The target was a DUF3868 domain-containing protein from Cytophagaceae.

Target sequence: MNRILLTLLLVICHELHIKAQELNPWLDSTQINKSALPIYVANGVIINPSEINIDFILSVEVVRDNQTNRWLGKLAKNGCVYIKADQQFDIITPKMYRLKKNIPDQATAVFYMLNGHFVSDSLKLSKASIRKVDVLSGKNYKNIDPEFYCLSIWTLTSEERGLPKDKNTIRIRGFQE

Starting minibinder sequence: EPVVRLSDDDDSWSPETLKNIAALLLTLLKRAGKSKNSKKTKKILKKLLKKVEKAIKKREKKQ

Structure prediction before any mutation:
Amino acid sequence: MNRILLTLLLVICHELHIKAQELNPWLDSTQINKSALPIYVANGVIINPSEINIDFILSVEVVRDNQTNRWLGKLAKNGCVYIKADQQFDIITPKMYRLKKNIPDQATAVFYMLNGHFVSDSLKLSKASIRKVDVLSGKNYKNIDPEFYCLSIWTLTSEERGLPKDKNTIRIRGFQE
Amino acid sequence: EPVVRLSDDDDSWSPETLKNIAALLLTLLKRAGKSKNSKKTKKILKKLLKKVEKAIKKREKKQ
Repeated sequence: MNRILLTLLLVICHELHIKAQELNPWLDSTQINKSALPIYVANGVIINPSEINIDFILSVEVVRDNQTNRWLGKLAKNGCVYIKADQQFDIITPKMYRLKKNIPDQATAVFYMLNGHFVSDSLKLSKASIRKVDVLSGKNYKNIDPEFYCLSIWTLTSEERGLPKDKNTIRIRGFQE
Repeated sequence: EPVVRLSDDDDSWSPETLKNIAALLLTLLKRAGKSKNSKKTKKILKKLLKKVEKAIKKREKKQ
């Protein structure tokens, strides 16, 4: 097999894998994320930028590269802002958060989402970044096994899940304020 | 030495996302102006903001 054919086969396999990852039966109107925001990561932890102490920032990298962001999957669809800071965060994982929820022991499978995208149960989040956690039961979905559950985590408000509001988000201080 | 980098690998960044990043940097700069220890942080953020603003301008010219 020559190198051109091997390369084309690898590209085709990669595209099929990407398409399979895009199938998400849990995305109803309550689980849609239309944000144009990048994901923010500090010291390997997904954070909200308001948690950052400015005085302790050591570096900031704004990264779009899919190889660098591969560990984030679709969370990095708009890129990632990597921050190193001499600061500690209170960390929680989806697995740890599941222990706070009464998902039945007889559950056949438990899936984890952050901001409408599937994630590993070991993904590190700051506790202060979490806005909402939903327990979704397959019983409420036509095409999902009724013994499946999904722990759906949001670090965005309902407002942020659409396009960001332009008012006073970047530069201009409006009154009212 | 603080590291400041924008991964500008051709056309993958949307102008809208870059504008949101610029808004973040401006907000952080506004907060940083209240602390003497923030001078190094201001330099880092201003350098990155310049790079982000240049990237926005480049993409708007392509439109």

All structures, and every gain, loss or lack of change described here, were computed rather than measured.

The first candidate made the edits R5E, L6V, S7G and E16K in the starting design, its parent, and predicted binding was far weaker. In the parent, binder R5 and S7 formed backbone hydrogen bonds along the target strand at V60 and V62, and R5 made a salt bridge to target E61. Binder L6 rested on target V62, and binder E16 on target A36. The candidate could not be placed reliably. Charge repulsion from target E61 may have contributed, but no edit was isolated.

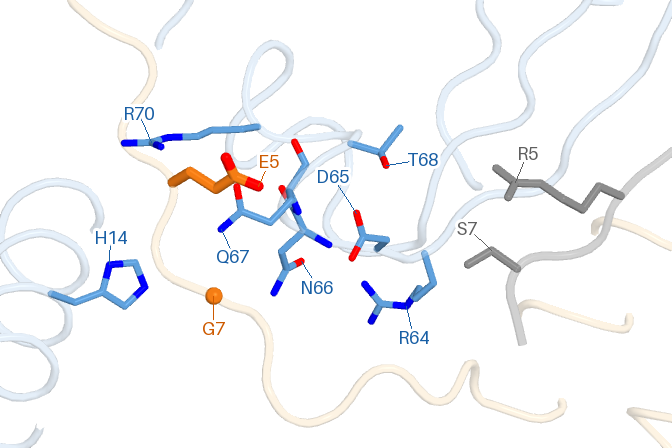
Binder edits R5E and S7G are overlaid on the parent's pose near target R64, D65 and N66, with old side chains gray, new ones orange and target residues blue. Only one of the repeated predictions is pictured each time, with dashes for its possible hydrogen bonds; the text counts only contacts that most of the models share.

L6T alone was predicted to diminish binding sharply. The leucine, on the binder's strand, had lain against target V62, and the threonine variant had no dependable binding geometry. A shorter, more polar side chain probably covered that valine poorly.

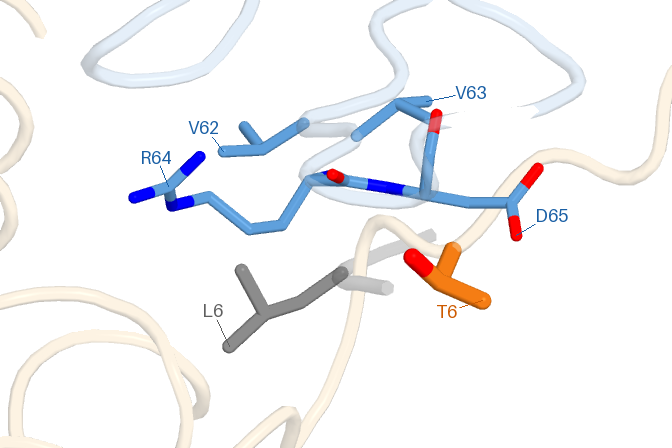
L6T is overlaid on the parent's pose beside target V62, V63, R64 and D65.

A candidate combining R5F, S7Y, S12A and A23S greatly underperformed in silico. It removed the charge that paired with target E61, put a bulky ring near target V63 and altered the loop serine that contacted target R64. Binder A23 had made no steady contact. The complex was too uncertain to show which change mattered.

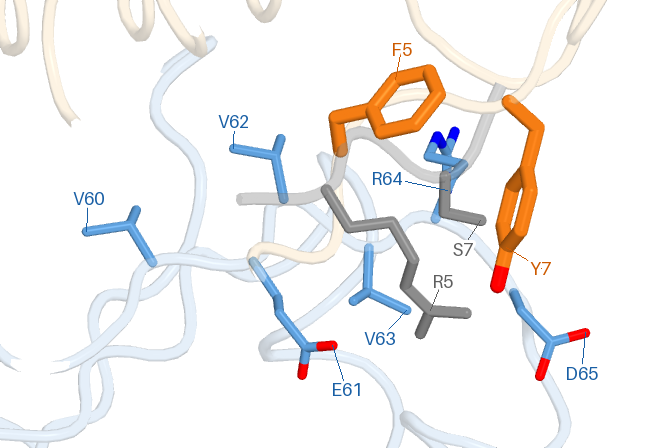
S7Y and R5F are overlaid on the parent's pose along target V60 to D65.

With V4F, W13D, I21N and A23W, predicted binding was much weaker. Binder W13 had spread over target V62, V63, R64 and G79, and binder I21 had met target P38 and V62, while the other edited positions were peripheral. No reliable complex emerged. Putting polar groups in place of these hydrophobic side chains was a plausible cause, though neither edit was tested alone.

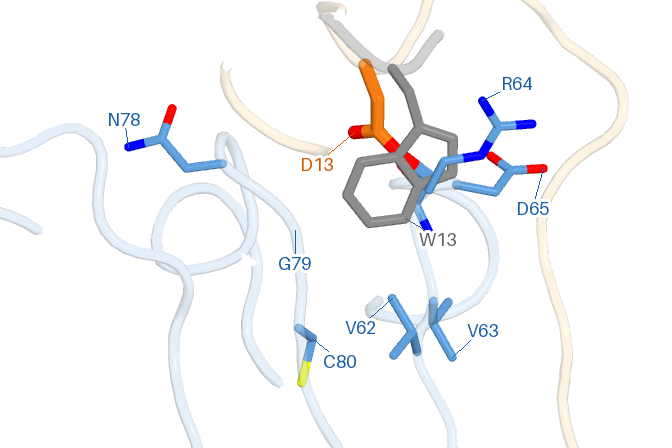
W13D is shown with target V62, V63, R64 and G79.

A32L underperformed the parent by a wide margin in silico. The alanine sat in the loop between the binder's helices, directly against target I54. With leucine, the binder's placement became uncertain, so the contacts offered no explanation, although a larger side chain may have been hard to accommodate there.

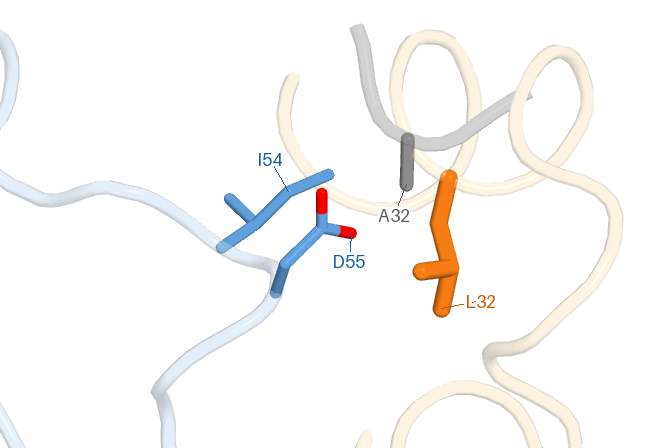
A32L is shown beside target I54 and D55.

L24W, in the first helix, was predicted to boost binding greatly. The leucine had reached target Y40 and P49. Tryptophan kept both, extended to target I52, V60, V81 and I83, and hydrogen-bonded to the P49 backbone. The indole appeared to fill a hydrophobic pocket that leucine had left partly empty, with a partner for its ring NH. Elsewhere, binder L45 gained contact with target V60, and binder T41 lost its hydrogen bond to the target I54 backbone. This candidate became the parent.

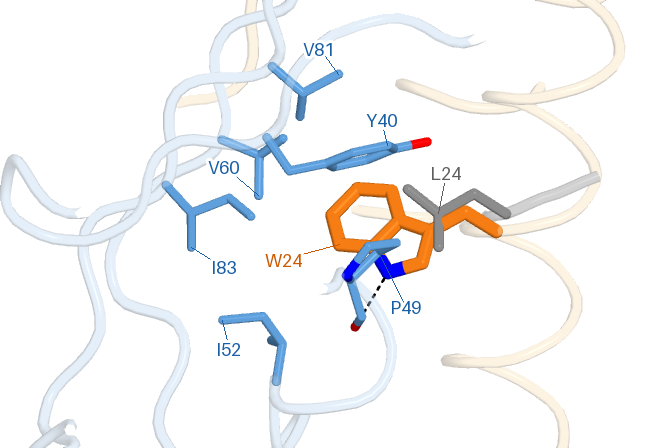
L24W is shown among target Y40, P49, I52, V60, V81 and I83.

Together, V3W, S12D, T17Y and W24Y made predicted binding far weaker than the new parent's. Binder V3, S12 and T17 had hydrogen-bonded to target V60, R64 and A36, respectively, and the candidate could not be positioned with confidence. Tyrosine may have failed to reproduce the indole's fit and its bond to target P49, but the other edits could also have been responsible.

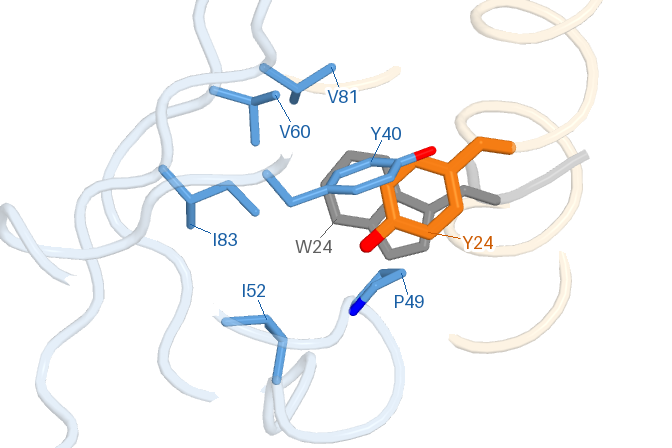
W24Y is shown with target Y40, P49, I52, V60, V81 and I83.

T17F, in the first helix, was predicted to diminish binding substantially. The threonine had hydrogen-bonded to the backbone of target A36 while touching target P38 and N78. Phenylalanine lost the bond and reached further, to target V62 and G79. Meanwhile, binder W13 lost target G79, and binder S7 lost its backbone bond to target V62 and its contact with V63. The ring seemed to gain surface by displacing its neighbours.

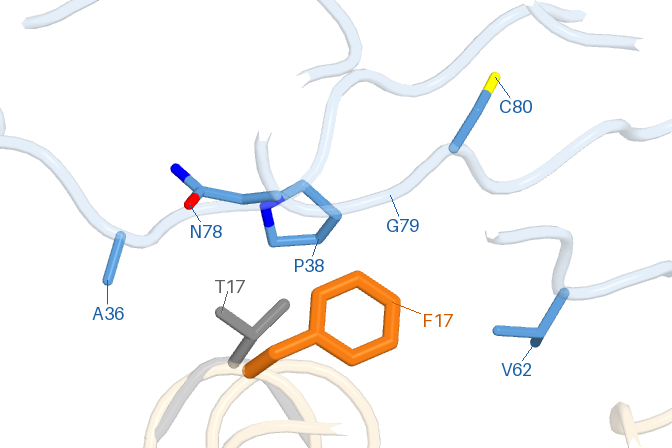
T17F is shown near target A36, P38, V62, N78 and G79.

Predicted binding was also far weaker with I21L. Isoleucine at this first-helix position had contacted target P38, V62 and V81, whereas leucine retained only V62. The backbone bond from binder R5 to target V60 disappeared, as did the contacts of binder S7 with target V63 and binder W24 with target I52. Because the two side chains are isomers, the result suggested that this site depended on shape as well as hydrophobicity.

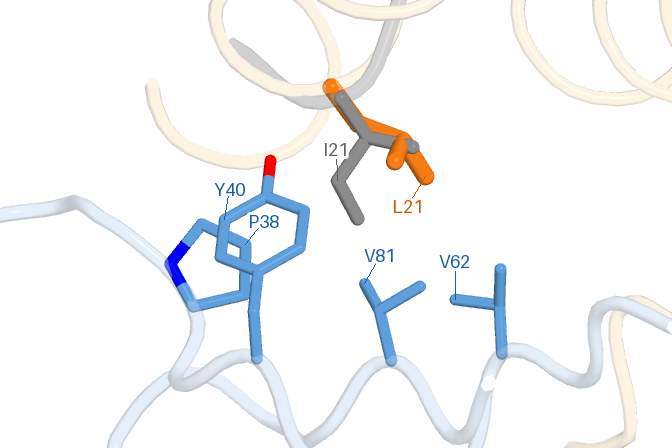
I21L is shown among target P38, Y40, V62 and V81.

K42R left predicted binding essentially unchanged. Both side chains only grazed target I54 from the second helix, consistent with a neutral exchange of long, positively charged residues at the rim. The parent was retained.

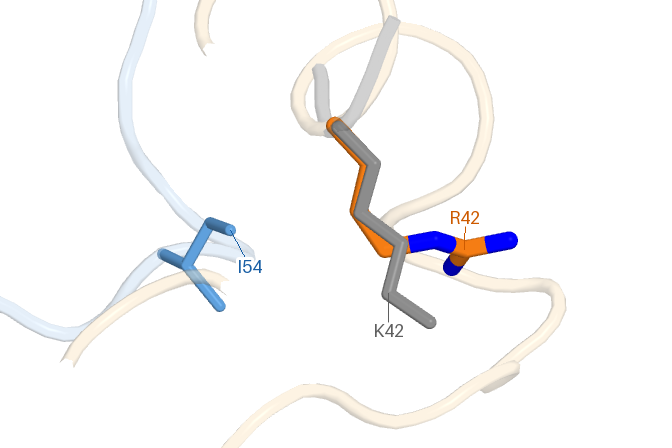
K42R is shown beside target I54.

The N37T candidate performed on a par with the parent in silico. Asparagine, near the start of the second helix, had only skimmed target D55, whereas threonine hydrogen-bonded to it and leaned on target I54. However, binder T41 lost target I54 and I57, and binder L45 lost target V60. The gains and losses may have cancelled, and the edit was not kept.

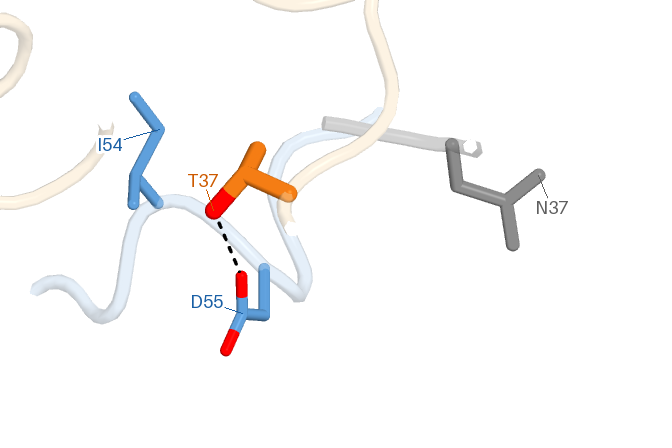
N37T is shown near target I54 and D55, with the parent overlaid on the candidate's pose.

V3L, L29R, A32Y and N37Y were jointly predicted to diminish binding. Binder position 3 kept its backbone bond to target V60, position 29 remained marginal, and the new tyrosines lay against target I54 and D55. Binder T41 and L45 lost their contacts with target I57 and V60, respectively. Added bulk around the loop may have shifted the second helix, though the effect could not be assigned to one edit.

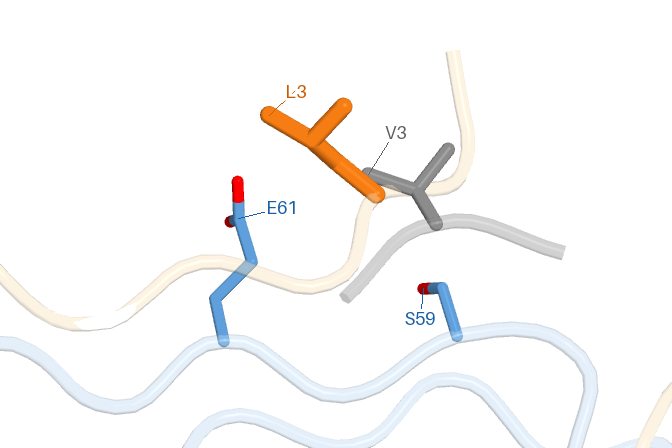
V3L is shown with target S59 and E61.

The candidate carrying S7V, D10N, N20H and L48K underperformed in silico. Binder positions 7 and 10 no longer touched the target steadily, and H20 contacted target A36 and L37 where asparagine had met L37 and P38. Binder K48 hydrogen-bonded to the target V60 backbone but gave up the leucine's contact with V62. The backbone bonds from binder positions 3, 5 and 7 all vanished. One possible reading was that lysine competed for the target's strand edge and disrupted the pairing.

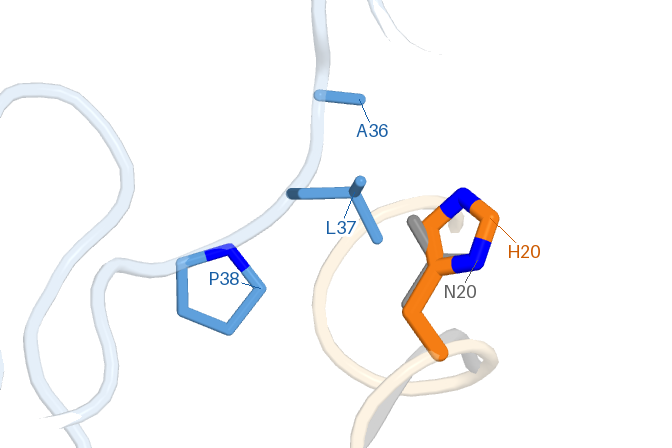
N20H is shown beside target A36, L37 and P38.

R5A had little effect on predicted binding and was not carried forward. In this parent, the arginine made backbone bonds to target V60 and V62 without the starting design's salt bridge. Alanine only brushed target E61 and V62, while binder D10 gained contact with target R64. The arginine therefore appeared dispensable here, although the contacts did not fully explain why losing the backbone bonds cost so little.

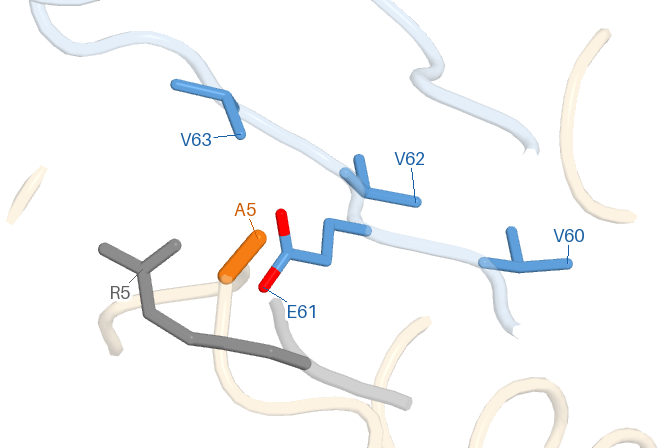
R5A is shown along target V60 to V63.

With P2F, predicted binding stayed about the same. Near the binder's N-terminus, phenylalanine turned a glancing contact with target L58 into fuller contact with I57 and L58. Binder T41 lost target I57, so the ring may have largely taken over surface that was already covered. The parent remained in place.

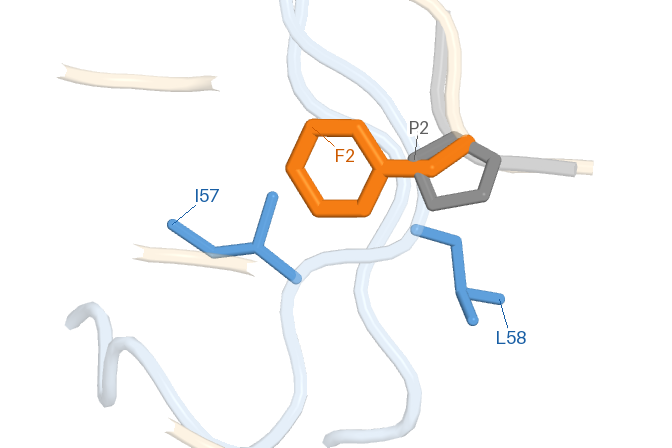
P2F is shown beside target I57 and L58.

S7V on its own roughly matched the parent in silico and was not adopted. Valine preserved the backbone bond to target V62 and rested on that residue instead of V63, while binder E16 and L45 lost target A36 and V60, respectively. The earlier decline with S7V, D10N, N20H and L48K thus probably arose from the other edits or from the combination.

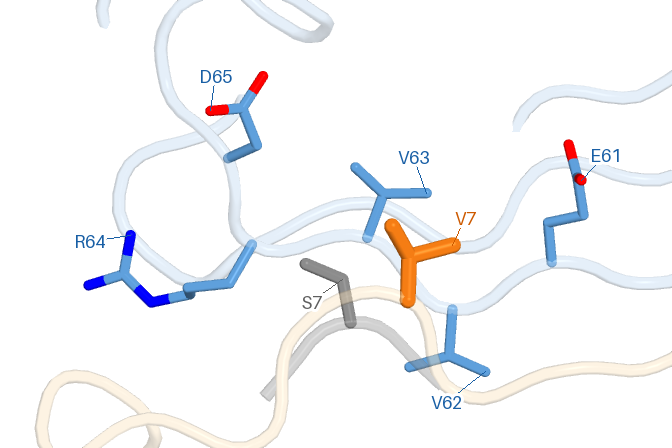
S7V is shown along target E61 to D65.

Predicted binding was weaker for V4W, R5I, E16W and L45I. Neither tryptophan made more than slight contact, with target V60 and A36 respectively. Binder I5 kept the backbone bond to target V62 but not to V60, and binder I45 kept target I54 but lost V60. Binder S7 and L48 also lost target V63 and V62, respectively. The added hydrophobic bulk apparently found little to bury against, and no single cause could be identified.

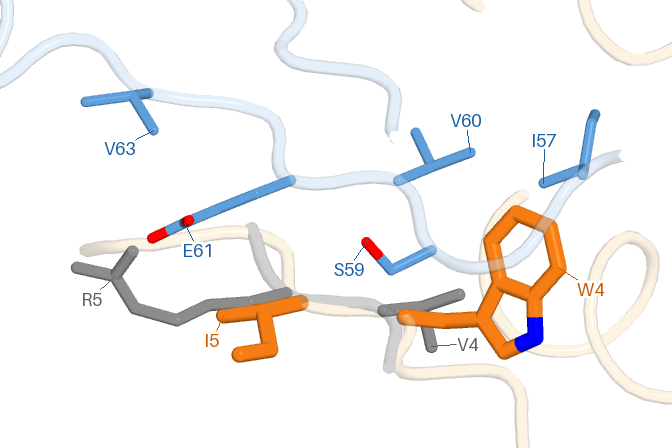
R5I and V4W are shown near target I57, S59, V60, E61 and V63.

A candidate with V3T, S7D, E16A and T41N outperformed the parent in silico and replaced it. Binder T3 paired with the backbone of target L58 as well as V60. Binder D7 kept the serine's contacts and added hydrogen bonds to the backbone of target R64 and D65. In the second helix, N41 restored the bond to the target I54 backbone, and binder N37 gained one to the backbone of target D55. In exchange, binder A16 scarcely reached target A36, and binder positions 41 and 45 lost target I57 and V60, respectively. Broader hydrogen bonding to the target's main chain was a likely source of the gain, which belonged to the edits as a group.

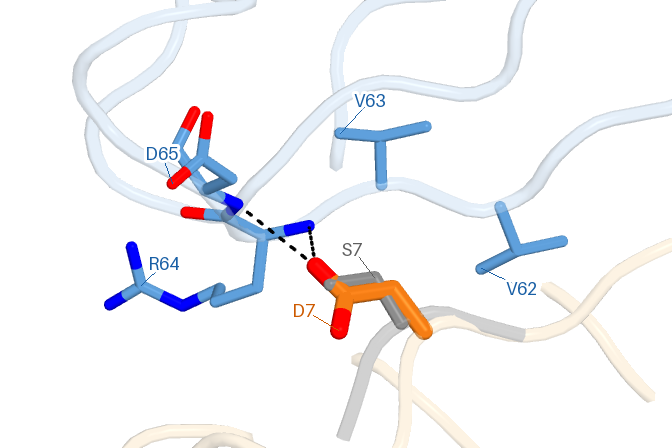
S7D is shown with target V62, V63, R64 and D65.

This candidate was the best design overall. It carried V3T, S7D, E16A, L24W and T41N, its interface was modelled with confidence, and its predicted binding was far stronger than that of the starting design.

Final sequence: EPTVRLDDDDDSWSPATLKNIAAWLLTLLKRAGKSKNSKKNKKILKKLLKKVEKAIKKREKKQ

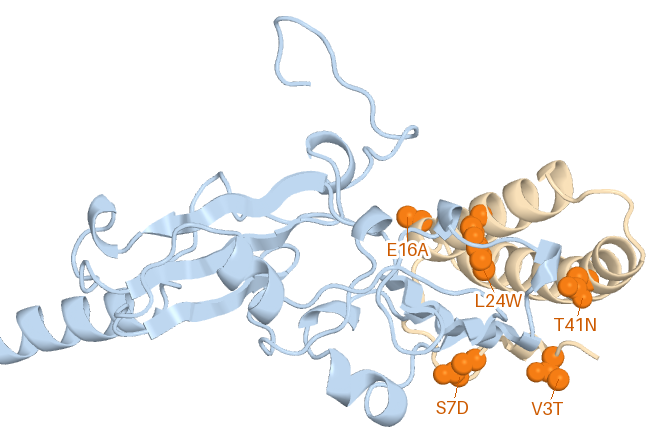
The final complex is shown with the target in pale blue, the binder in pale orange and the side chains that differ from the start as orange spheres.

Overall, the predictions favored a closely fitted hydrophobic centre bordered by hydrogen bonds to the target's backbone. Tryptophan at binder position 24, in the pocket lined by target Y40, P49, I52, V60, V81 and I83, was the only edit to boost predicted binding on its own. Around target V62, leucine was preferred to threonine at binder position 6, and isoleucine to leucine at position 21. Binder W13 and L48 added hydrophobic cover there, although their charged replacements were tested only in combinations. Small residues were favored at binder position 17, where threonine bonded to the target A36 backbone, and at position 32, where alanine sat against target I54.

At the borders, the predictions favored keeping binder positions 3, 5 and 7 paired with the target strand from L58 to V62, and supported the polar residues T3, D7 and N41 as a set together with A16. The single edits tried at binder positions 2, 5, 7, 37 and 42 were tolerated but brought no gain. The changes to avoid were bulk at binder positions 17 and 32, polar or reshaped side chains in the hydrophobic centre, and new contacts made at the expense of the strand pairing.